# Designing an antibody Fv against a halobacterial luciferase domain-containing protein

The starting design is an antibody Fv that reaches its long CDR-H3 loop among the helices of a luciferase domain-containing protein from Halobacteria, possibly represented by just one domain. All structures and binding changes here come from computation, with nothing measured in the lab.

Target: MVTTNSTSATDRGWIVETVSEWPGVETGPHRFGATEFTIDGREIGHIHGGRTLDINFPKQMKERLIADERTGEHRFAGGGWTTYRIESLEDVDHALRLCRLSYLYALLTRRRRPTGSTILAELDLDAELDRLDLDPDLRAMFERMRR

Starting design: VH: QVQLVQSGAEVKKPGSSVKVSCKASGGFSSNYTIGWVRQAPGQGLEWVGSVVPFFGVTNYARKFQGRVTITADKSSNIAYMELTSLRFEDTAVYYCARALLPFGPPLKSSSRDDDYVWGQGTTVTVSS VL: QSALTQPPSASGSPGQSVTISCTGTYNNIGGYALVSWYQQHAGKVPKLMIFENRYRPSGVPDRFSGSKSGNTASLTVSGLQAEDEADYYCSSQVNNLGPWVFGGGTKLTVL

Predicted starting complex, target first:
Amino acid sequence: MVTTNSTSATDRGWIVETVSEWPGVETGPHRFGATEFTIDGREIGHIHGGRTLDINFPKQMKERLIADERTGEHRFAGGGWTTYRIESLEDVDHALRLCRLSYLYALLTRRRRPTGSTILAELDLDAELDRLDLDPDLRAMFERMRR
Amino acid sequence: QVQLVQSGAEVKKPGSSVKVSCKASGGFSSNYTIGWVRQAPGQGLEWVGSVVPFFGVTNYARKFQGRVTITADKSSNIAYMELTSLRFEDTAVYYCARALLPFGPPLKSSSRDDDYVWGQGTTVTVSS
Amino acid sequence: QSALTQPPSASGSPGQSVTISCTGTYNNIGGYALVSWYQQHAGKVPKLMIFENRYRPSGVPDRFSGSKSGNTASLTVSGLQAEDEADYYCSSQVNNLGPWVFGGGTKLTVL
Repeated sequence: MVTTNSTSATDRGWIVETVSEWPGVETGPHRFGATEFTIDGREIGHIHGGRTLDINFPKQMKERLIADERTGEHRFAGGGWTTYRIESLEDVDHALRLCRLSYLYALLTRRRRPTGSTILAELDLDAELDRLDLDPDLRAMFERMRR
Repeated sequence: QVQLVQSGAEVKKPGSSVKVSCKASGGFSSNYTIGWVRQAPGQGLEWVGSVVPFFGVTNYARKFQGRVTITADKSSNIAYMELTSLRFEDTAVYYCARALLPFGPPLKSSSRDDDYVWGQGTTVTVSS
Repeated sequence: QSALTQPPSASGSPGQSVTISCTGTYNNIGGYALVSWYQQHAGKVPKLMIFENRYRPSGVPDRFSGSKSGNTASLTVSGLQAEDEADYYCSSQVNNLGPWVFGGGTKLTVL
């Protein structure tokens, strides 16, 4: 059904180019040759060699996502860090969902700062959350942050 | 207001090729994919393949693998679908359609009418 | 594997409500799939009625509504009118590059 490569340097470039276009996202080097994504001082995550995505979530969200098998435990880091392995084109799509979830959370934590307030004012957050297919508890977490 | 304008009807012989064009008035961006869907007479809708014009990445339905090539020219804002080795059963109306990529740049609080747009269709008739 | 299943036909009288189902799997409906509904009158291009599961484009009456529950998406047409007589197709998209998956279509007759 698919003729494109399932994983490759091109797949890494796709994720990096896509996430780097999101308003407020800055990219930079991360150790071991990875690319790091940040917004207003908060790290969303970083990607190694196009195959390993490390993504930062609040602890409660991390625990729910791991329990739902949407991402995995980080081998070395604690806190809200998770690891997702990218092996197929479907995995690239899911990696982008995880990045978007971390990004939207980061924006909401900055909702009273100039960067966060400006981006959120232009963003259709309801449509964004609908597209992430969040379970009710995760969705409620975002709704509480909106006030 | 985005429109997708397709090339005109084609009558082709079996074994030949057809190349249908689809011009996007709003241009191409990293937000959108262009998909090709066909409908044979009296039949339902069938996906042929897609391209993300900004990146040039394609995906084809298995049924068309090896016979279809989908391309996009960012400078002219035209996407193309070429189908080779035409058969009688390839007679159909071929539509291009744009759809929002699930996770391109975040959605803005503005009209969503331009996020999902279909072209007018191109009738391709394969006859001897 | 998994296709989207629609009833081949549905009917109702003017003013009634009709619901057309679109049943798939978790991967193509129940999860984070983006379901669309298209209306097609005979000889015409498909018209988008619902996108991203429940949203209506401008110009589509609010008597058309979309939802999904479990592995079934639904299009409900309330206050049925003669011009609603058409073929209706559901579709889903999960991945950036497709596949775009379509139901077989439902012929809606207004009695």

Numbering is sequential along each chain. Antibody residues carry VH or VL, and all others belong to the target.

In CDR-H3, VH F103 rests against L96, R97, R100 and L132, while VH P106 meets W22, P23, Y103 and L123. CDR-H2 covers W14 and E17, and the VL loops reach D93, R97 and R131. Each step tries one or more swaps on the current lead, the best design so far.

## 1. VH F55T

VH F55 lies against W14 and E17 on a target helix. What happens with a small, polar threonine here?

The swap is predicted to be very harmful, leaving no reliable binding pose. Threonine probably offers too little nonpolar surface to cover the tryptophan.

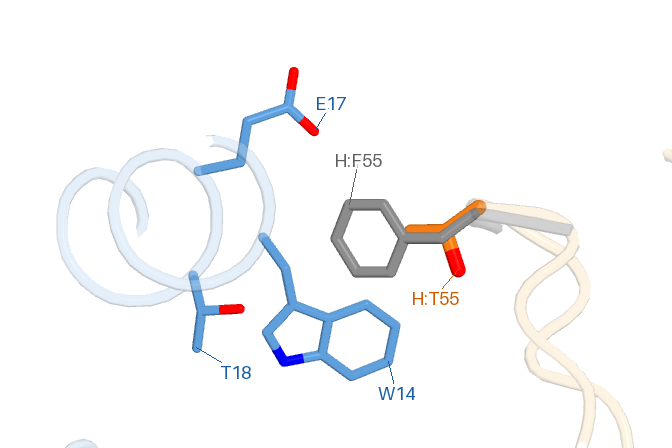
VH F55T overlaid on the earlier pose near W14, E17 and T18, with the old side chain gray, the new one orange and target residues blue. Here and below, any dashes link polar atoms that lie close in one sampled model; the text follows the consensus of the predictions, so the two can differ.

## 2. VH L107Y + VH R112V + VL L34Y

VH L107 contacts A127 and R131, and its backbone hydrogen-bonds to D124 and E128. VH R112 grazes A127, and VL L34 leans on R131. How does the trio fare?

The modelled interface deteriorates sharply, and the pose becomes uncertain. Two tyrosines may crowd R131, but no single swap can be blamed.

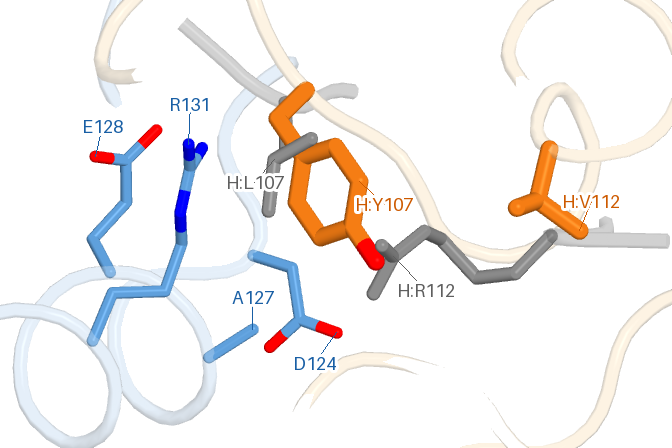
VH L107Y + VH R112V beside D124, A127, E128 and R131.

## 3. VH G104E

The backbone of VH G104 hydrogen-bonds to W22 and R100. What does a glutamate do so near that arginine?

This variant is expected to be a much weaker binder, with no dependable pose. A salt bridge looks possible on paper, but the loop may need glycine's small size or backbone freedom.

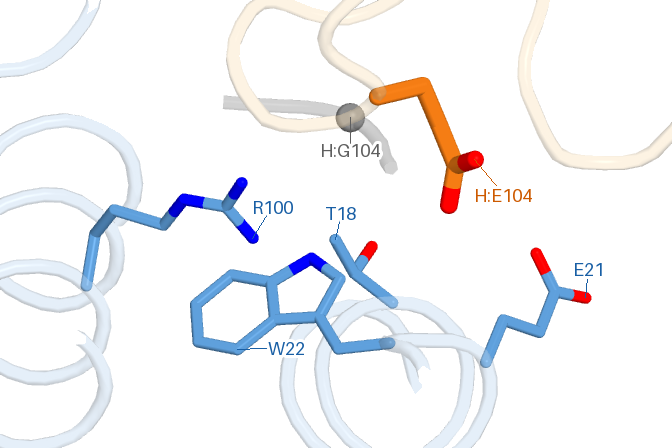
VH G104E among T18, E21, W22 and R100.

## 4. VH S109Y

VH S109 hydrogen-bonds to the backbones of E122 and L123. How does a large aromatic residue compare?

The modelled interface improves, and this becomes the current lead. Tyrosine keeps the backbone bond to E122 and lies along E122, L123 and D124, while VH F103 gains contact with R131. The broader packing probably outweighs the lost bond to L123.

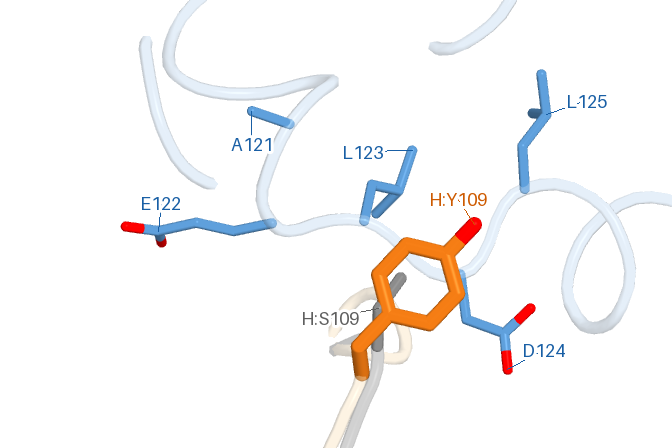
VH S109Y alongside target residues A121 to L125.

## 5. VL L97Q

In the current lead, VL L97 only brushes W14 and L89. What follows from making it polar?

The swap is predicted to be harmful and is dropped. Glutamine packs against W14, and some contacts appear elsewhere, but the backbone bonds from VH G104 to W22 and VH L107 to D124 disappear. An amide may suit this nonpolar spot poorly, with effects spreading to CDR-H3.

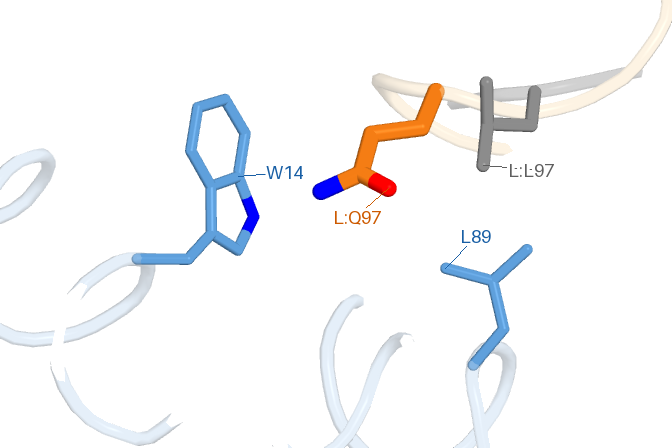
VL L97Q next to W14 and L89.

## 6. VH G104L + VH Y109R + VL R54G

VH G104 bonds to W22 and R100, VH Y109 covers E122 to D124, and VL R54 forms a salt bridge with D130. What comes of changing all three?

A much weaker binder is expected, and no convincing pose emerges. Losing the glycine is a suspect, given step 3, but the tyrosine and salt bridge go with it.

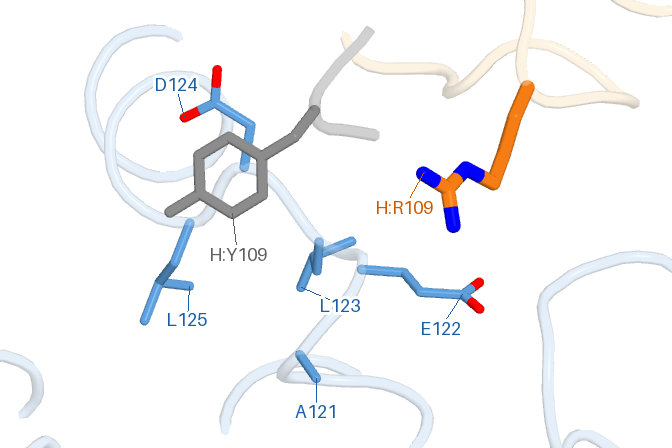
VH Y109R overlaid on the earlier pose near target residues A121 to L125.

## 7. VH G104Q

VH G104 still holds W22 and R100 through its backbone. How does uncharged glutamine fare?

The modelled interface deteriorates, though less than with glutamate, so glycine stays. The pose shifts: the new residue's backbone bonds to R131, and VH F103 leaves L96, R131 and L132 while gaining D93. Charge alone therefore seems not to explain step 3, and a side chain here probably disturbs the loop's fit.

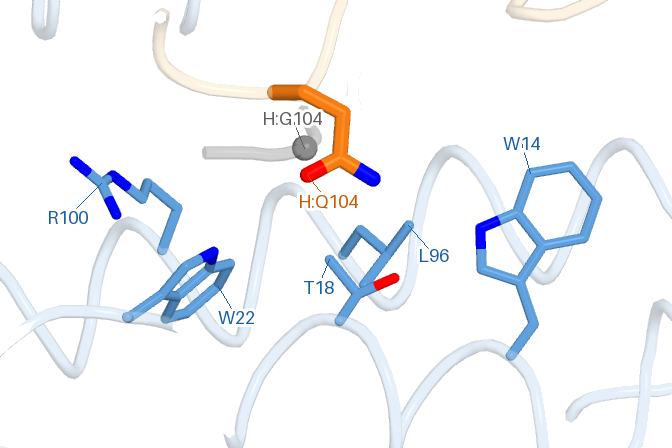
VH G104Q with W14, T18, W22, L96 and R100.

## 8. VH G56D

VH G56, in CDR-H2, has no lasting contact with the target. What does aspartate change?

It is predicted to be helpful and joins VH S109Y in the current lead. The aspartate makes no lasting contact either, but VH N31 gains a hydrogen bond to E21, and VH F103 loses L96. The benefit may be indirect, perhaps through loop shape.

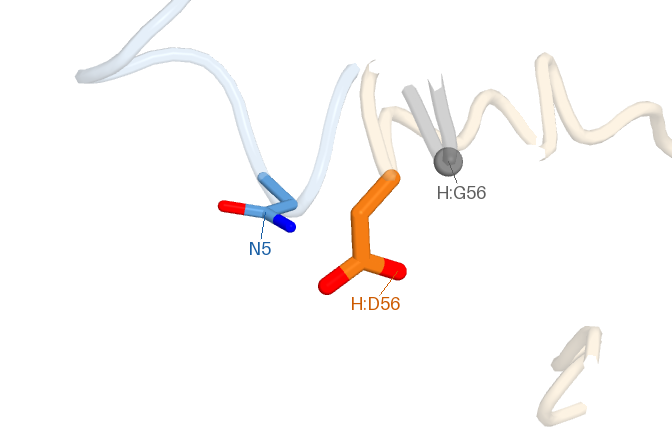
VH G56D near N5.

## 9. VH L107R + VH S110K + VH D115S

VH L107 sits against A127, E128 and R131, with backbone bonds to D124 and E128. VH S110 and VH D115 have no stable target contacts. How does a more positive CDR-H3 behave beside these acidic residues?

Together the swaps are predicted to be very harmful, and the pose is no longer reliable. Complementary net charge seems insufficient, though the responsible swap is unclear.

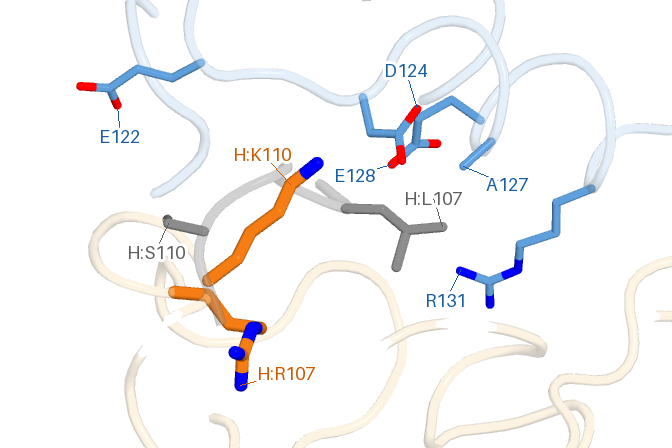
VH L107R + VH S110K overlaid on the earlier pose near E122, D124, A127, E128 and R131.

## 10. VH N31S

VH N31 now hydrogen-bonds to E21. What happens with the shorter serine?

The variant is expected to be a weaker binder and is set aside. Serine makes no consistent contact, probably because it falls short of E21 in this pose.

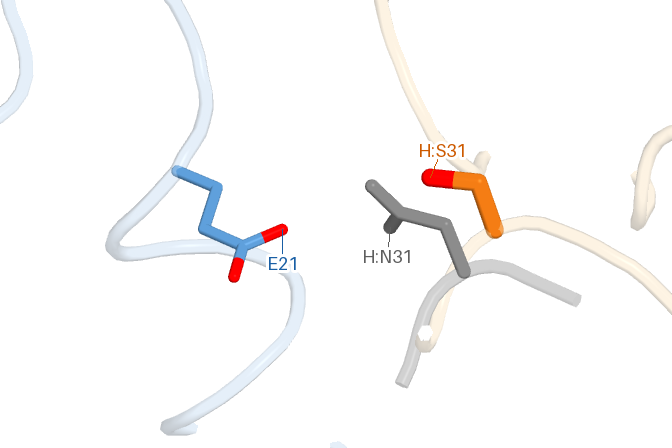
VH N31S near E21.

## 11. VH F103Y + VH L107Y + VL L34Y

VH F103 nestles against R97, R100, R131 and L132. VH L107 contacts D124, A127, E128 and R131, and VL L34 also meets R131. What do three tyrosines do here?

The modelled interface deteriorates severely, with no trustworthy pose. The two swaps shared with step 2 again suggest crowding near R131, and the effect of VH F103Y cannot be separated.

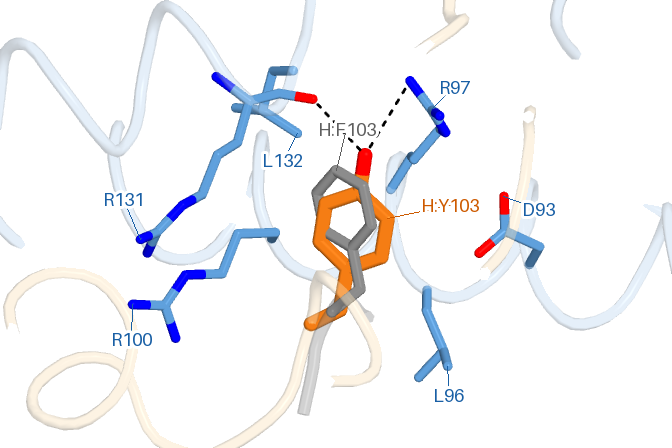
VH F103Y among D93, L96, R97, R100, R131 and L132.

## 12. VH S110K

VH S110 makes no sustained target contact. What does lysine do on its own?

It is predicted to be very harmful and is discarded. Lysine also stays clear of the target, while VH N31 loses E21 and VL Y32 trades L132 for D133. These changes hardly explain so large a drop, but this swap could have been enough to spoil step 9.

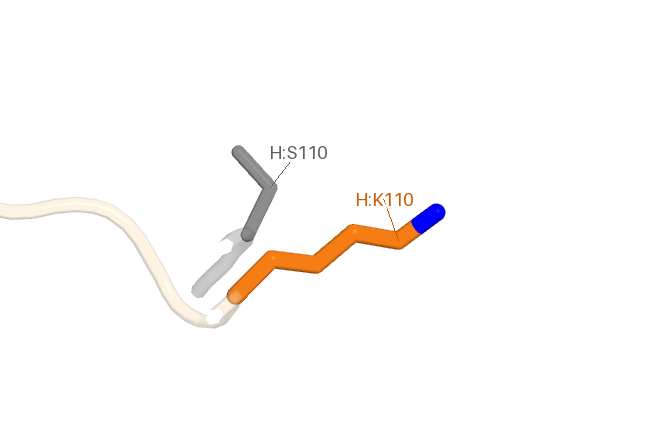
VH S110K, with no target residue close enough to draw.

## 13. VH N31S + VH L107R + VL P99A

VH N31 bonds to E21, VH L107 holds D124, A127, E128 and R131, and VL P99 has no regular target contact. How does this combination fare?

The modelled interface improves, and all three swaps enter the current lead. Serine now reaches E21, the arginine only skims E122 and L123, and the alanine grazes V2. VH S30 gains E17 and VH W47 gains V2, while VH F103 loses R131 and L132, and VH G104 loses W22.

The Fv appears to settle toward the target's N-terminal end, which could explain why serine behaves differently from step 10. No single swap can take the credit.

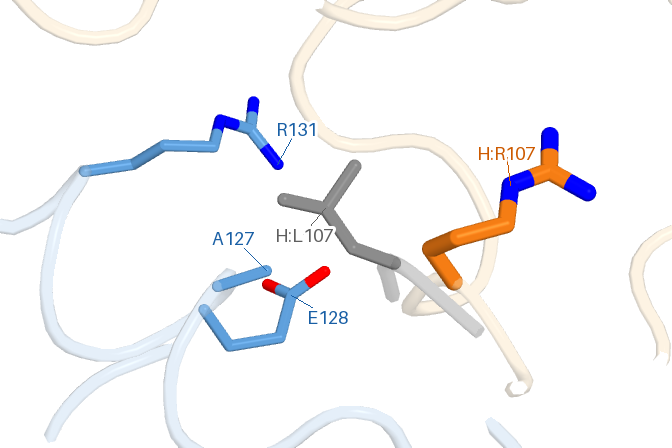
VH L107R with A127, E128 and R131.

## 14. VH F55L + VH R107K + VL R54H

VH F55 covers G13, W14 and E17, VH R107 skims E122 and L123, and VL R54 now pairs with D124. What is the effect of these three swaps?

They are predicted to be harmless but no help, so the current lead stands. Leucine packs on W14 and bonds to it through its backbone, lysine brushes E122, and histidine lightly touches D124 and A127. Leucine probably preserves nonpolar cover that threonine could not, and the salt bridge seems dispensable in this combination.

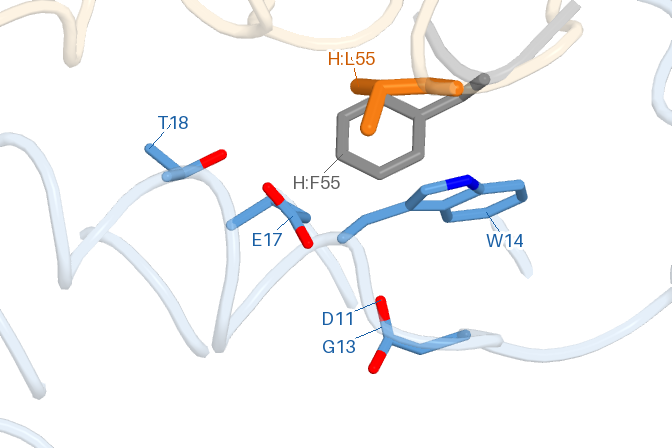
VH F55L beside G13, W14, E17 and T18.

## 15. VH Y109N

VH Y109 now makes only glancing contact with A121, E122 and D124. What does asparagine change?

The modelled interface holds about level, and tyrosine is kept. Asparagine has no persistent contact, and VH P106 loses the target's Y103. The packing gained in step 4 had already faded, probably leaving little to lose.

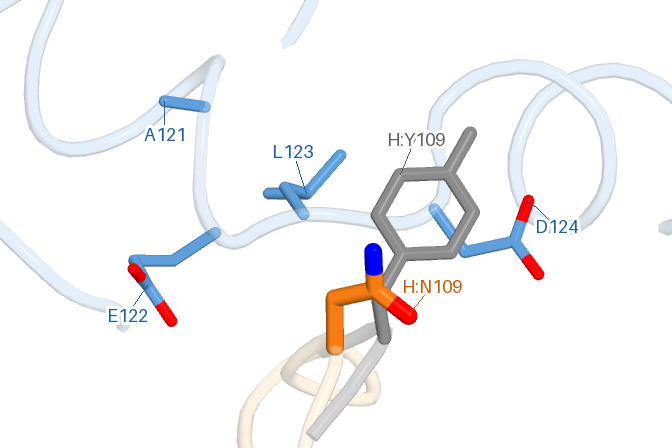
VH Y109N near target residues A121 to D124.

## What this target wants

The best design comes from step 13 and carries VH N31S + VH G56D + VH L107R + VH S109Y + VL P99A. It is expected to be a much stronger binder than the start, with a confidently modelled interface.

Final design: VH: QVQLVQSGAEVKKPGSSVKVSCKASGGFSSSYTIGWVRQAPGQGLEWVGSVVPFFDVTNYARKFQGRVTITADKSSNIAYMELTSLRFEDTAVYYCARALLPFGPPRKYSSRDDDYVWGQGTTVTVSS VL: QSALTQPPSASGSPGQSVTISCTGTYNNIGGYALVSWYQQHAGKVPKLMIFENRYRPSGVPDRFSGSKSGNTASLTVSGLQAEDEADYYCSSQVNNLGAWVFGGGTKLTVL

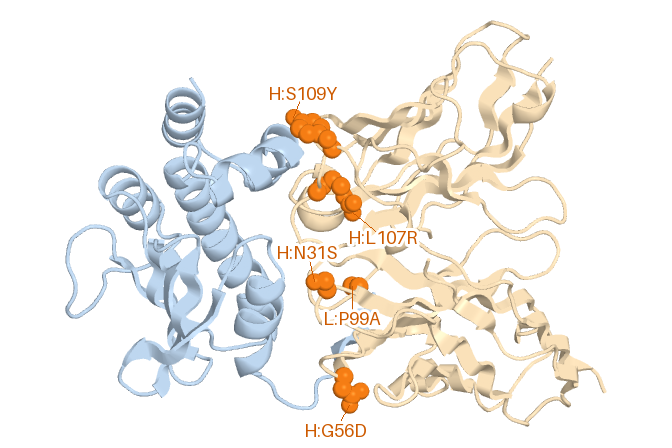
The final complex, with the target pale blue, the Fv pale orange and side chains that differ from the start as orange spheres.

The predictions favor a CDR-H3 tip that keeps its shape: aromatic VH F103 against L96, R97 and R100, glycine at VH 104 bonding to R100, and VH P106 against W22, P23 and Y103. Around W14, they favor sizeable nonpolar side chains at VH 55 and VL 97, while E21 takes hydrogen bonds from serines at VH 30 and 31.

The final model also binds the target's N-terminal stretch, M1 to S6, through CDR-H2 and nearby framework, partly backbone to backbone. VL Y32 and VL L34 cover R131. VH 107 and VH 109 appear more tolerant once the Fv sits this way.

The predictions argue against replacing VH G104, putting threonine at VH 55, glutamine at VL 97 or lysine at VH 110, and pairing tyrosines at VH 107 and VL 34. They also favor retesting swaps as the design changes, since a side chain's value can depend on the rest of the interface.